User: What is the target, and where does the binder sit on it?

Expert: It is a RelE/ParE family toxin from a Sulfurimonas type II toxin-antitoxin system, possibly just one domain. The site spans strand residues, nearby loops and the edges of helices.

User: Here is the target: MKIKVLFTSNAVHKLDKIADYIYEKTQSKKLTRNYLKKLREFLASTLQNFPKAGRPADEIYKNTRKLVYQSYSIIYSYDDEEDHIVYILTLYRENLP

And the starting nanobody: QVQLVESGGGLVQAGGSLRLSCAASGFTSSNIIMHWYRQAPGKEREWVAAINTTTGQTHYADSVKGRFTISRDNAKNTVYLQMNSLKPEDTAVYYCNVVEFPGPPNPKRYWGQGTQVTVSA

Structure prediction before any mutation:
Amino acid sequence: MKIKVLFTSNAVHKLDKIADYIYEKTQSKKLTRNYLKKLREFLASTLQNFPKAGRPADEIYKNTRKLVYQSYSIIYSYDDEEDHIVYILTLYRENLP
Amino acid sequence: QVQLVESGGGLVQAGGSLRLSCAASGFTSSNIIMHWYRQAPGKEREWVAAINTTTGQTHYADSVKGRFTISRDNAKNTVYLQMNSLKPEDTAVYYCNVVEFPGPPNPKRYWGQGTQVTVSA
Repeated sequence: MKIKVLFTSNAVHKLDKIADYIYEKTQSKKLTRNYLKKLREFLASTLQNFPKAGRPADEIYKNTRKLVYQSYSIIYSYDDEEDHIVYILTLYRENLP
Repeated sequence: QVQLVESGGGLVQAGGSLRLSCAASGFTSSNIIMHWYRQAPGKEREWVAAINTTTGQTHYADSVKGRFTISRDNAKNTVYLQMNSLKPEDTAVYYCNVVEFPGPPNPKRYWGQGTQVTVSA
């Protein structure tokens, strides 16, 4: 059965902040949209097939996992005893200067 | 206190329509995803649809796409499931499920008591 990957409102807000950062760095709306598209596609395809691909991240938030994409950490929840849904909870830059 | 009140179930002939309602109250966060699930006798509970009540984004199971529409009325804190072109295989108890993310993200899950939908041939 295929796992559903849903973004919380907080995760969508964080994606908007990532978009602002990419636009400031590239000055290109096209490059910015493409980057966010690839990030969303990576999360969907990876976690639909491998919902436990991220390491446990209880030290960050209880009952969560952490997946890394390039310089971004993605915190998500998946509880195979409750439902077959992955919730993307937040995203942030790994190793920020 | 969190409360979920489902309504709108009933008996309907195949090809007919029903609209289910789930009125939700008592949440401390607006970061909520609402779901409909259904369970037929002797079968596993099946996910049907979801809506993010803040962004309006919707999702559907393949078995109901094009026939069912999930929607919201945020002023009433109510989510609806419009079920059209009903088939006997849609017969089930339909459950409202709410997942709240009251940051830091520690999801809390709440279930309604269910409403029976019976579709006769």

What holds them together?

Expert: The structures and outcomes here are all computed predictions, not measurements. Numbering runs sequentially along each chain, without an antibody scheme. The nanobody's CDR1 and CDR2 loops hydrogen-bond to target Ser9, its Ile33, His35, Val99 and Phe101 surround target Tyr87, and CDR3 also reaches target Tyr61, Leu89 and Asp83. Every change is in the nanobody, and each mutant is built on and compared with the reference, the best design so far.

User: What do Thr55Ser and Phe101Tyr do?

Expert: Predicted affinity decreases sharply, and the mutant has no reliable placement. Thr55 in CDR2 only grazes target Ser9, whereas Phe101 in CDR3 rests against target Thr8, Tyr87 and Leu89. An added hydroxyl may suit that largely nonpolar patch poorly, though either change could be responsible.

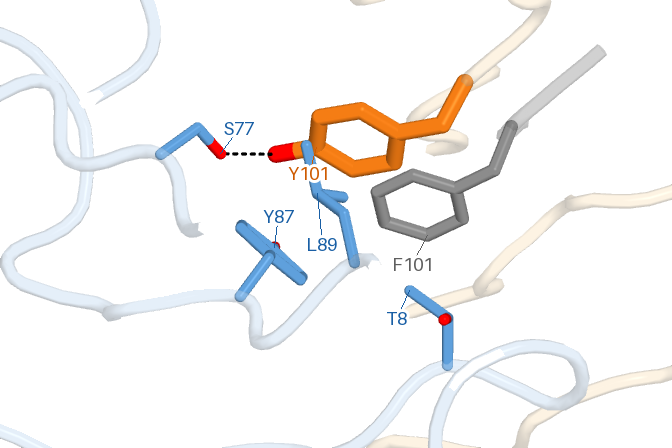
Phe101Tyr near target Thr8, Tyr87 and Leu89, with the old side chain gray, the new one orange and the target blue. Each close-up shows one of several predicted models, with close polar atoms joined by dashes; the text goes by what most predictions agree on, which may be fewer bonds.

User: And Phe101Tyr with Asn31Thr?

Expert: This mutant is predicted to bind far worse, again without a dependable pose. Asn31 in CDR1 hydrogen-bonds to the backbone of target Ser9, which shorter threonine may not reach. Still, the shared tyrosine is the common suspect.

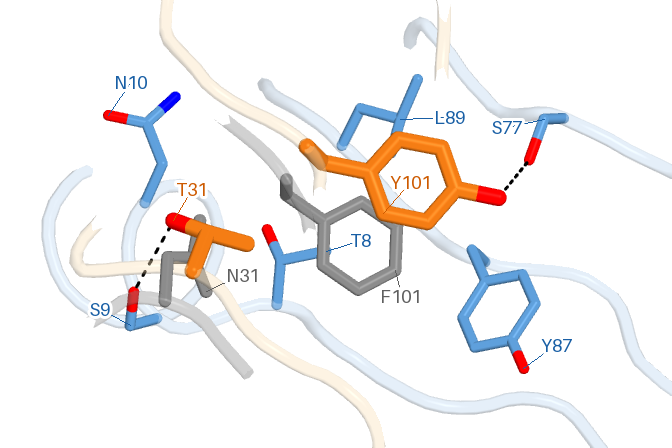
Phe101Tyr and Asn31Thr near target Thr8, Ser9, Tyr87 and Leu89.

User: What about Thr54Asp and Thr55Val in CDR2?

Expert: The modelled interaction gets stronger, and this becomes the reference. Asp54 keeps threonine's hydrogen bond and packing with target Ser9. Val55 swaps a hydroxyl for a methyl and now nestles against target Ser9 and Val12. That nonpolar contact plausibly helps, but the changes are not separated.

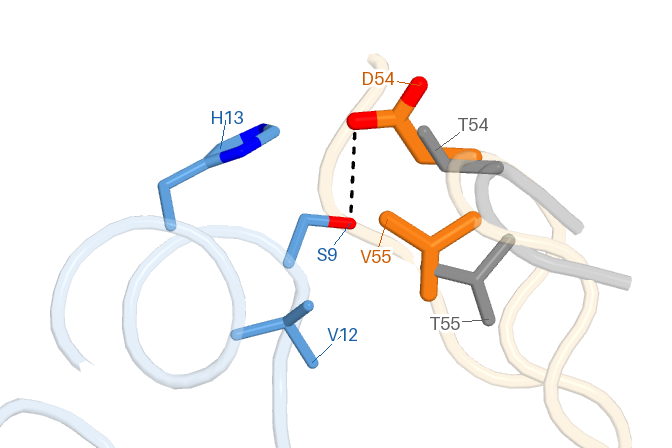
Thr54Asp and Thr55Val beside target Ser9, Val12 and His13.

User: How do Phe101Tyr and Pro105Glu fare?

Expert: Predicted affinity decreases, and the pose is uncertain. Pro105 in CDR3 lies against target Tyr61 and Leu89, where a charge may be unwelcome. Tyr101 has now accompanied losses with three different partners, which suggests it contributes.

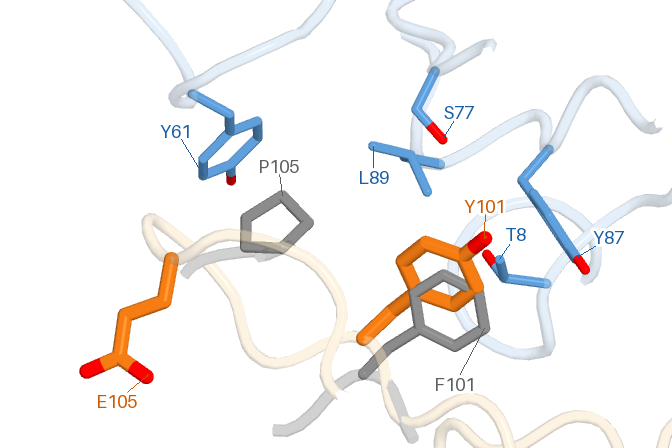
Phe101Tyr and Pro105Glu near target Tyr61, Tyr87 and Leu89.

User: What happens with Pro104Ile and Pro107Arg in CDR3?

Expert: The mutant is predicted to bind better and takes over as the reference. Pro104 touches only target Tyr61, while branched, hydrophobic isoleucine also covers target Leu89 and Thr90. Pro107 has no lasting contact, but long arginine hydrogen-bonds to target Ser77 and leans on target Tyr87. Either could account for the gain.

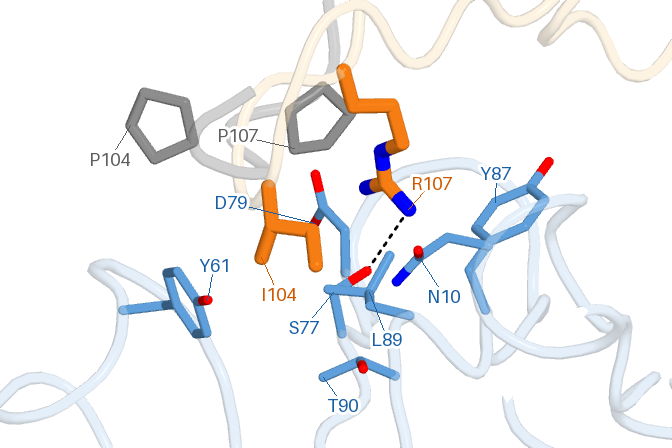
Pro104Ile and Pro107Arg among target Tyr61, Ser77, Tyr87, Leu89 and Thr90.

User: And His35Tyr with Arg107Lys?

Expert: The modelled interaction weakens. Tyr35 in CDR1 keeps histidine's hydrogen bond to target Tyr87 and adds packing with target Leu6 and Ile85. Lys107 touches target Glu82 and Tyr87 but lacks the bond to target Ser77, and the nanobody's Val99 leaves Tyr87. Positive charge alone may not replace arginine's reach, or the larger ring may shift its neighbors.

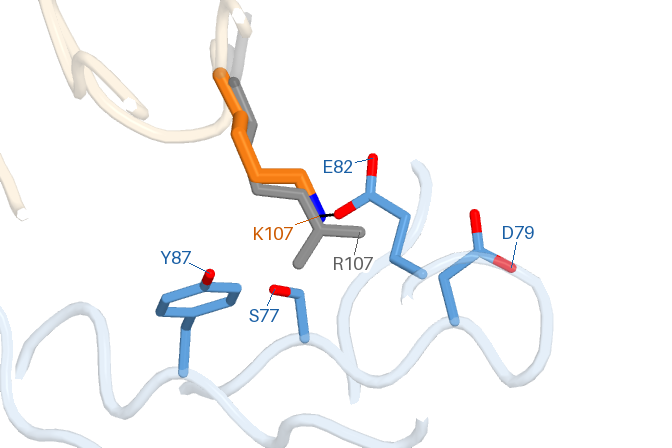
Arg107Lys near target Ser77, Glu82 and Tyr87.

User: What do Ile104Met and Pro105Leu give?

Expert: Predicted affinity falls. Met104 keeps all of isoleucine's partners. Pro105 by now touches target Tyr61 and Lys62, and leucine retains only Tyr61. Elsewhere, the nanobody gains a hydrogen bond from its Ser30 backbone to target Ser9 and a salt bridge from Arg107 to target Glu82, so the contacts do not readily explain the decline.

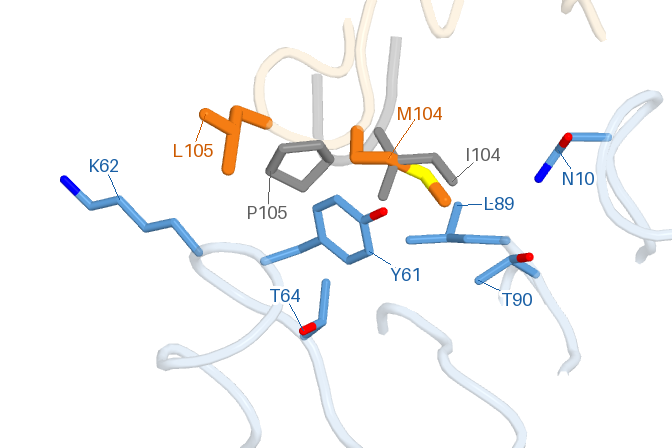
Ile104Met and Pro105Leu near target Tyr61, Lys62, Leu89 and Thr90.

User: How about Val55Met and Arg109Val?

Expert: The modelled interaction gets much weaker, with no trustworthy pose. In the reference, Val55 sits against target Val12, and Arg109 in CDR3 forms salt bridges with target Glu82 and Asp83. Valine cannot pair with those acids, a likely cost, though methionine's length could matter too.

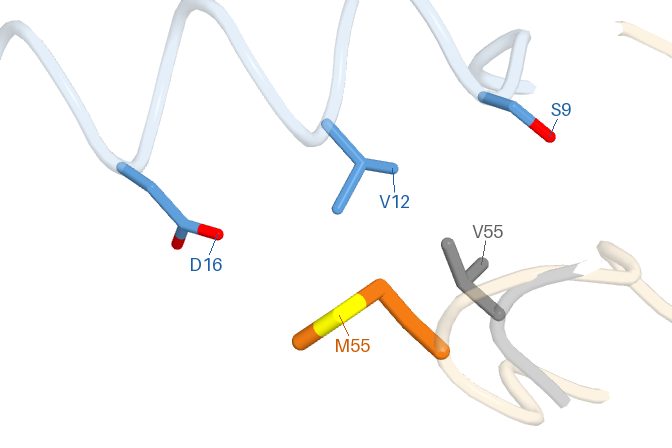
Val55Met beside target Ser9, Val12 and Asp16.

User: And Asn52Trp with Pro105Ala?

Expert: This pair is predicted to bind worse. Asn52 in CDR2 hydrogen-bonds to target Ser9 and the backbone of target Phe7. Tryptophan trades those bonds for packing with target Phe7, Thr8 and Tyr87, while Ala105 keeps only target Tyr61. The nanobody's Tyr37 and Ile104 gain contacts, but its Asp54 and Val55 lose packing, suggesting the bulky ring displaces CDR2.

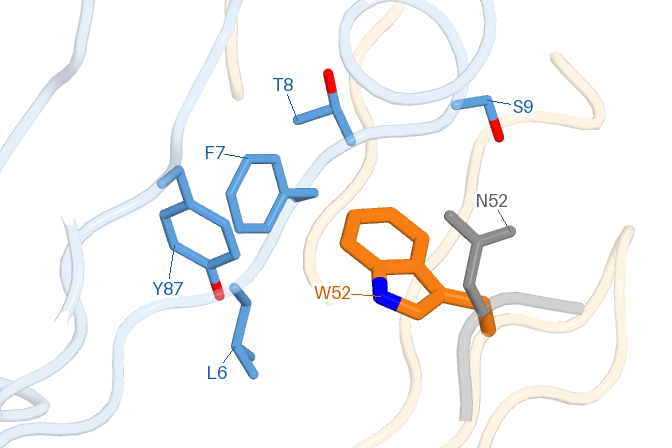
Asn52Trp near target Phe7, Thr8, Ser9 and Tyr87.

User: What about Ser30Asn and Asn52Arg?

Expert: Predicted affinity drops steeply, and no convincing pose emerges. Ser30 in CDR1 merely brushes target Ser9, so suspicion falls on position 52. Arginine, like tryptophan, is probably too large to reproduce asparagine's close hydrogen bonds.

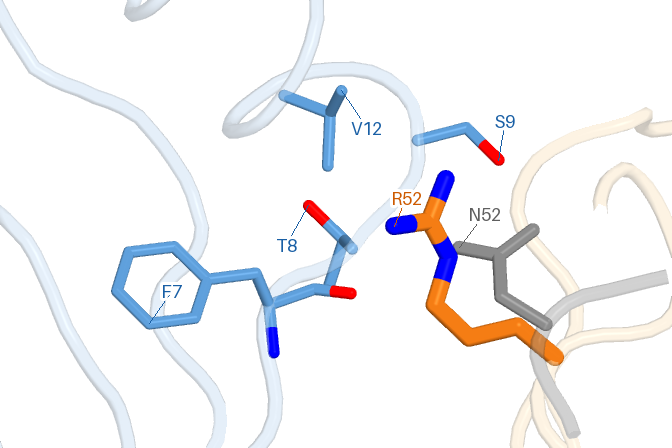
Asn52Arg near target Phe7, Thr8, Ser9 and Val12.

User: And Ser30Gly alone?

Expert: Predicted affinity is essentially unchanged, so the reference stays. The faint contact with target Ser9 disappears, implying that this side chain contributes little.

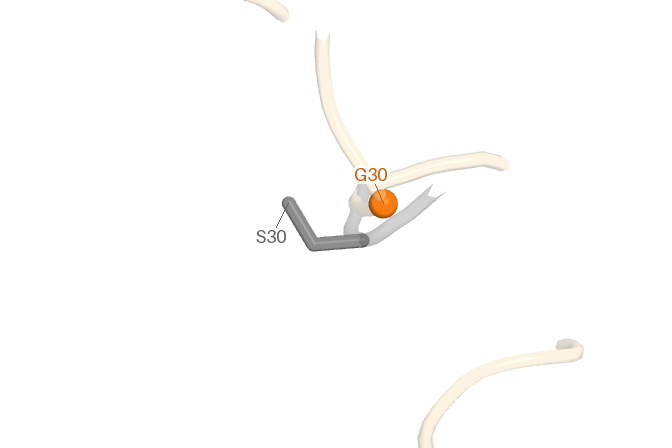
Ser30Gly, with no target residue close enough to draw.

User: What follows from Ile33Val and Arg109Gly?

Expert: The mutant is predicted to bind much worse and cannot be placed with confidence. Ile33 in CDR1 spans target Leu6 and Tyr87, and valine is a carbon shorter. Glycine removes the charge facing target Glu82 and Asp83, so both replacements of Arg109 coincide with large losses.

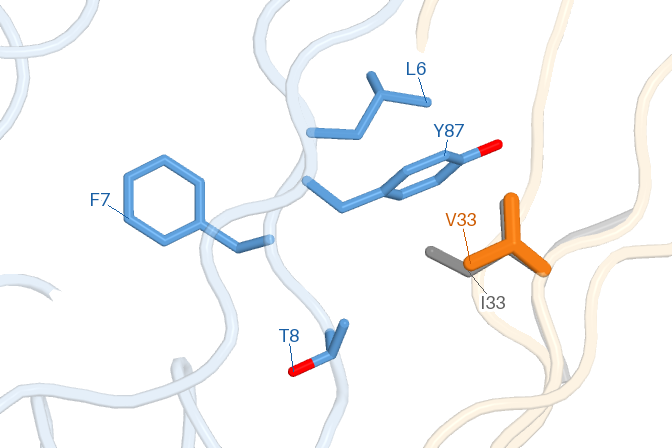
Ile33Val laid onto the reference's pose, near target Leu6 and Tyr87.

User: And Ile33Val with Pro105Asn?

Expert: The modelled interaction gets weaker. Val33 holds target Tyr87 but loses Leu6, and polar Asn105 only skims target Tyr61 and Lys62. Thinner packing at either position could explain it. The milder decline also suggests that losing Arg109 mattered in the previous mutant.

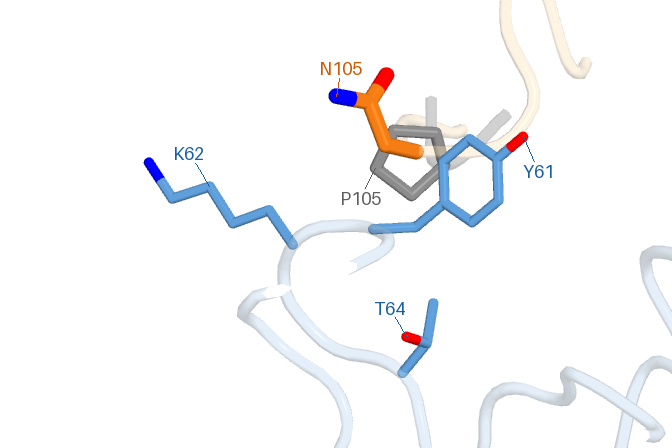
Pro105Asn beside target Tyr61, Lys62 and Thr64.

User: How do Phe101His and Arg107Tyr compare?

Expert: Predicted affinity decreases greatly, leaving the pose unresolved. Histidine puts a smaller, polar ring against target Thr8, Tyr87 and Leu89, and tyrosine may not reproduce arginine's bond to target Ser77. As with Tyr101, added polarity at 101 is a plausible cause, though not isolated.

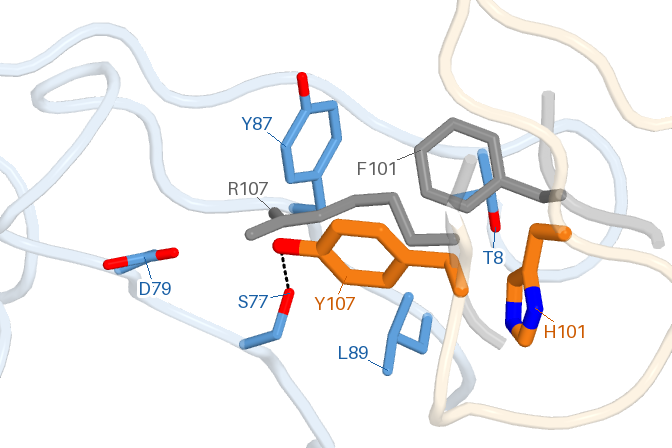
Phe101His and Arg107Tyr near target Thr8, Ser77, Tyr87 and Leu89.

User: What do Pro102Leu and Pro105Thr do?

Expert: Predicted affinity increases, making this the reference. Position 102 in CDR3 has no steady partner before or after. Thr105 keeps target Tyr61 and exchanges target Lys62 for Leu89, while the nanobody's Val99 and Arg107 stop packing against target Tyr87. Compact, branched threonine may fit well, or removing prolines may let the loop settle differently.

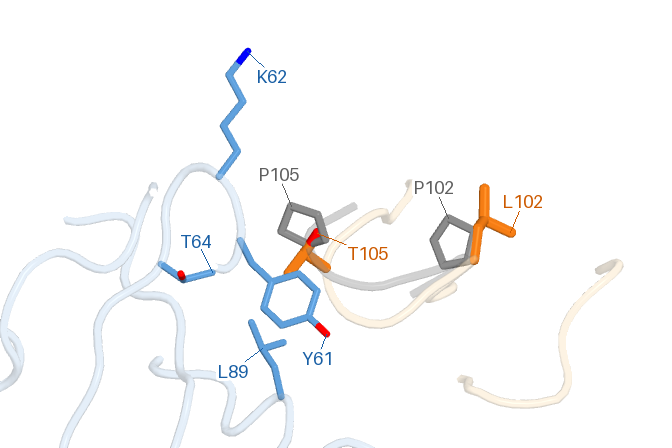
Pro102Leu and Pro105Thr, with target Tyr61, Lys62, Thr64 and Leu89.

User: And Asp54Gly with Arg107Pro?

Expert: This mutant is predicted to bind worse. Gly54 gives up the hydrogen bond to target Ser9, and Pro107 the one to target Ser77. The nanobody's Asn31 also loses a bond and packing with Ser9. Its Val99 regains target Tyr87, apparently too little to compensate.

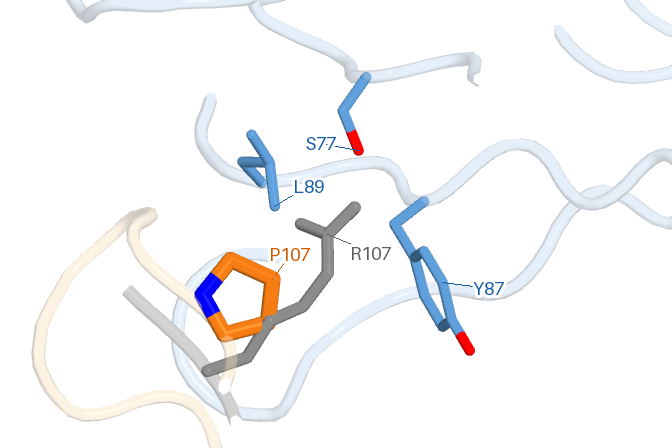
Arg107Pro near target Ser77, Tyr87 and Leu89.

User: What about Asn31Ser alone?

Expert: The modelled interaction strengthens, and the mutant becomes the reference. Asn31 hydrogen-bonds to the backbone and side chain of target Ser9, whereas serine hardly touches it, and the nanobody's Phe101 also loses target Leu89. The gain belongs to this one change, but the contacts do not explain it.

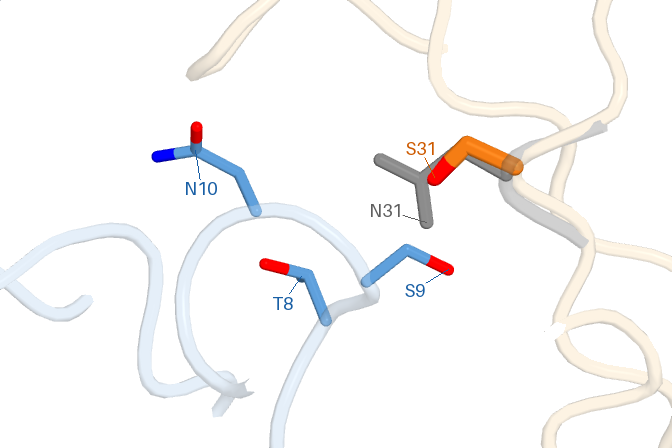
Asn31Ser beside target Thr8, Ser9 and Asn10.

User: Which design comes out best overall?

Expert: That last mutant, which is predicted to bind far better than the start and has a confidently modelled interface. It carries Asn31Ser, Thr54Asp, Thr55Val, Pro102Leu, Pro104Ile, Pro105Thr and Pro107Arg.

Its sequence is: QVQLVESGGGLVQAGGSLRLSCAASGFTSSSIIMHWYRQAPGKEREWVAAINTDVGQTHYADSVKGRFTISRDNAKNTVYLQMNSLKPEDTAVYYCNVVEFLGITNRKRYWGQGTQVTVSA

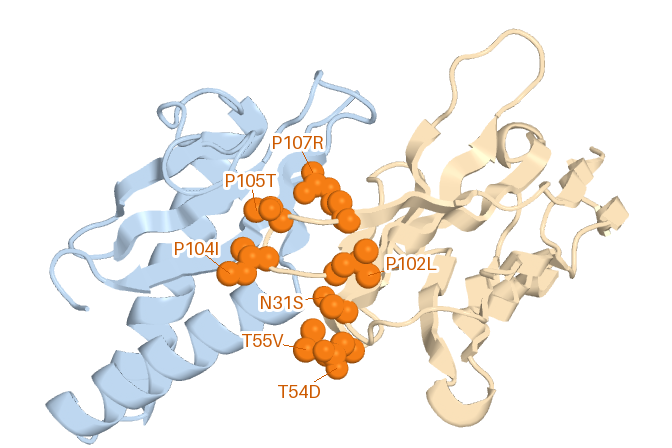
The whole final complex, with the target pale blue, the nanobody pale orange and side chains that differ from the start as orange spheres.

User: So what does this target want from a binder?

Expert: The predictions favor a hydrophobic center with well-placed polar contacts around it. Nanobody Ile33 and Phe101 pack against target Tyr87, and His35 hydrogen-bonds to it. Branched Ile104 and Thr105 cover target Tyr61 and Leu89, and Val55 meets target Val12.

Around that center, short polar Asn52 and Asp54 hydrogen-bond to target Ser9, Arg107 reaches target Ser77, and Arg109 pairs with target Asp83. Serine is favored over asparagine at nanobody position 31. The framework adds Tyr37 and Arg45 against target Asp83, Trp47 against target Lys4 and Asp62 against target Lys2.

The predictions argue against polar rings at nanobody position 101, bulk at 52, shortening Ile33 and replacing Arg107 or Arg109. Those warnings come from paired changes, so each remains an inference.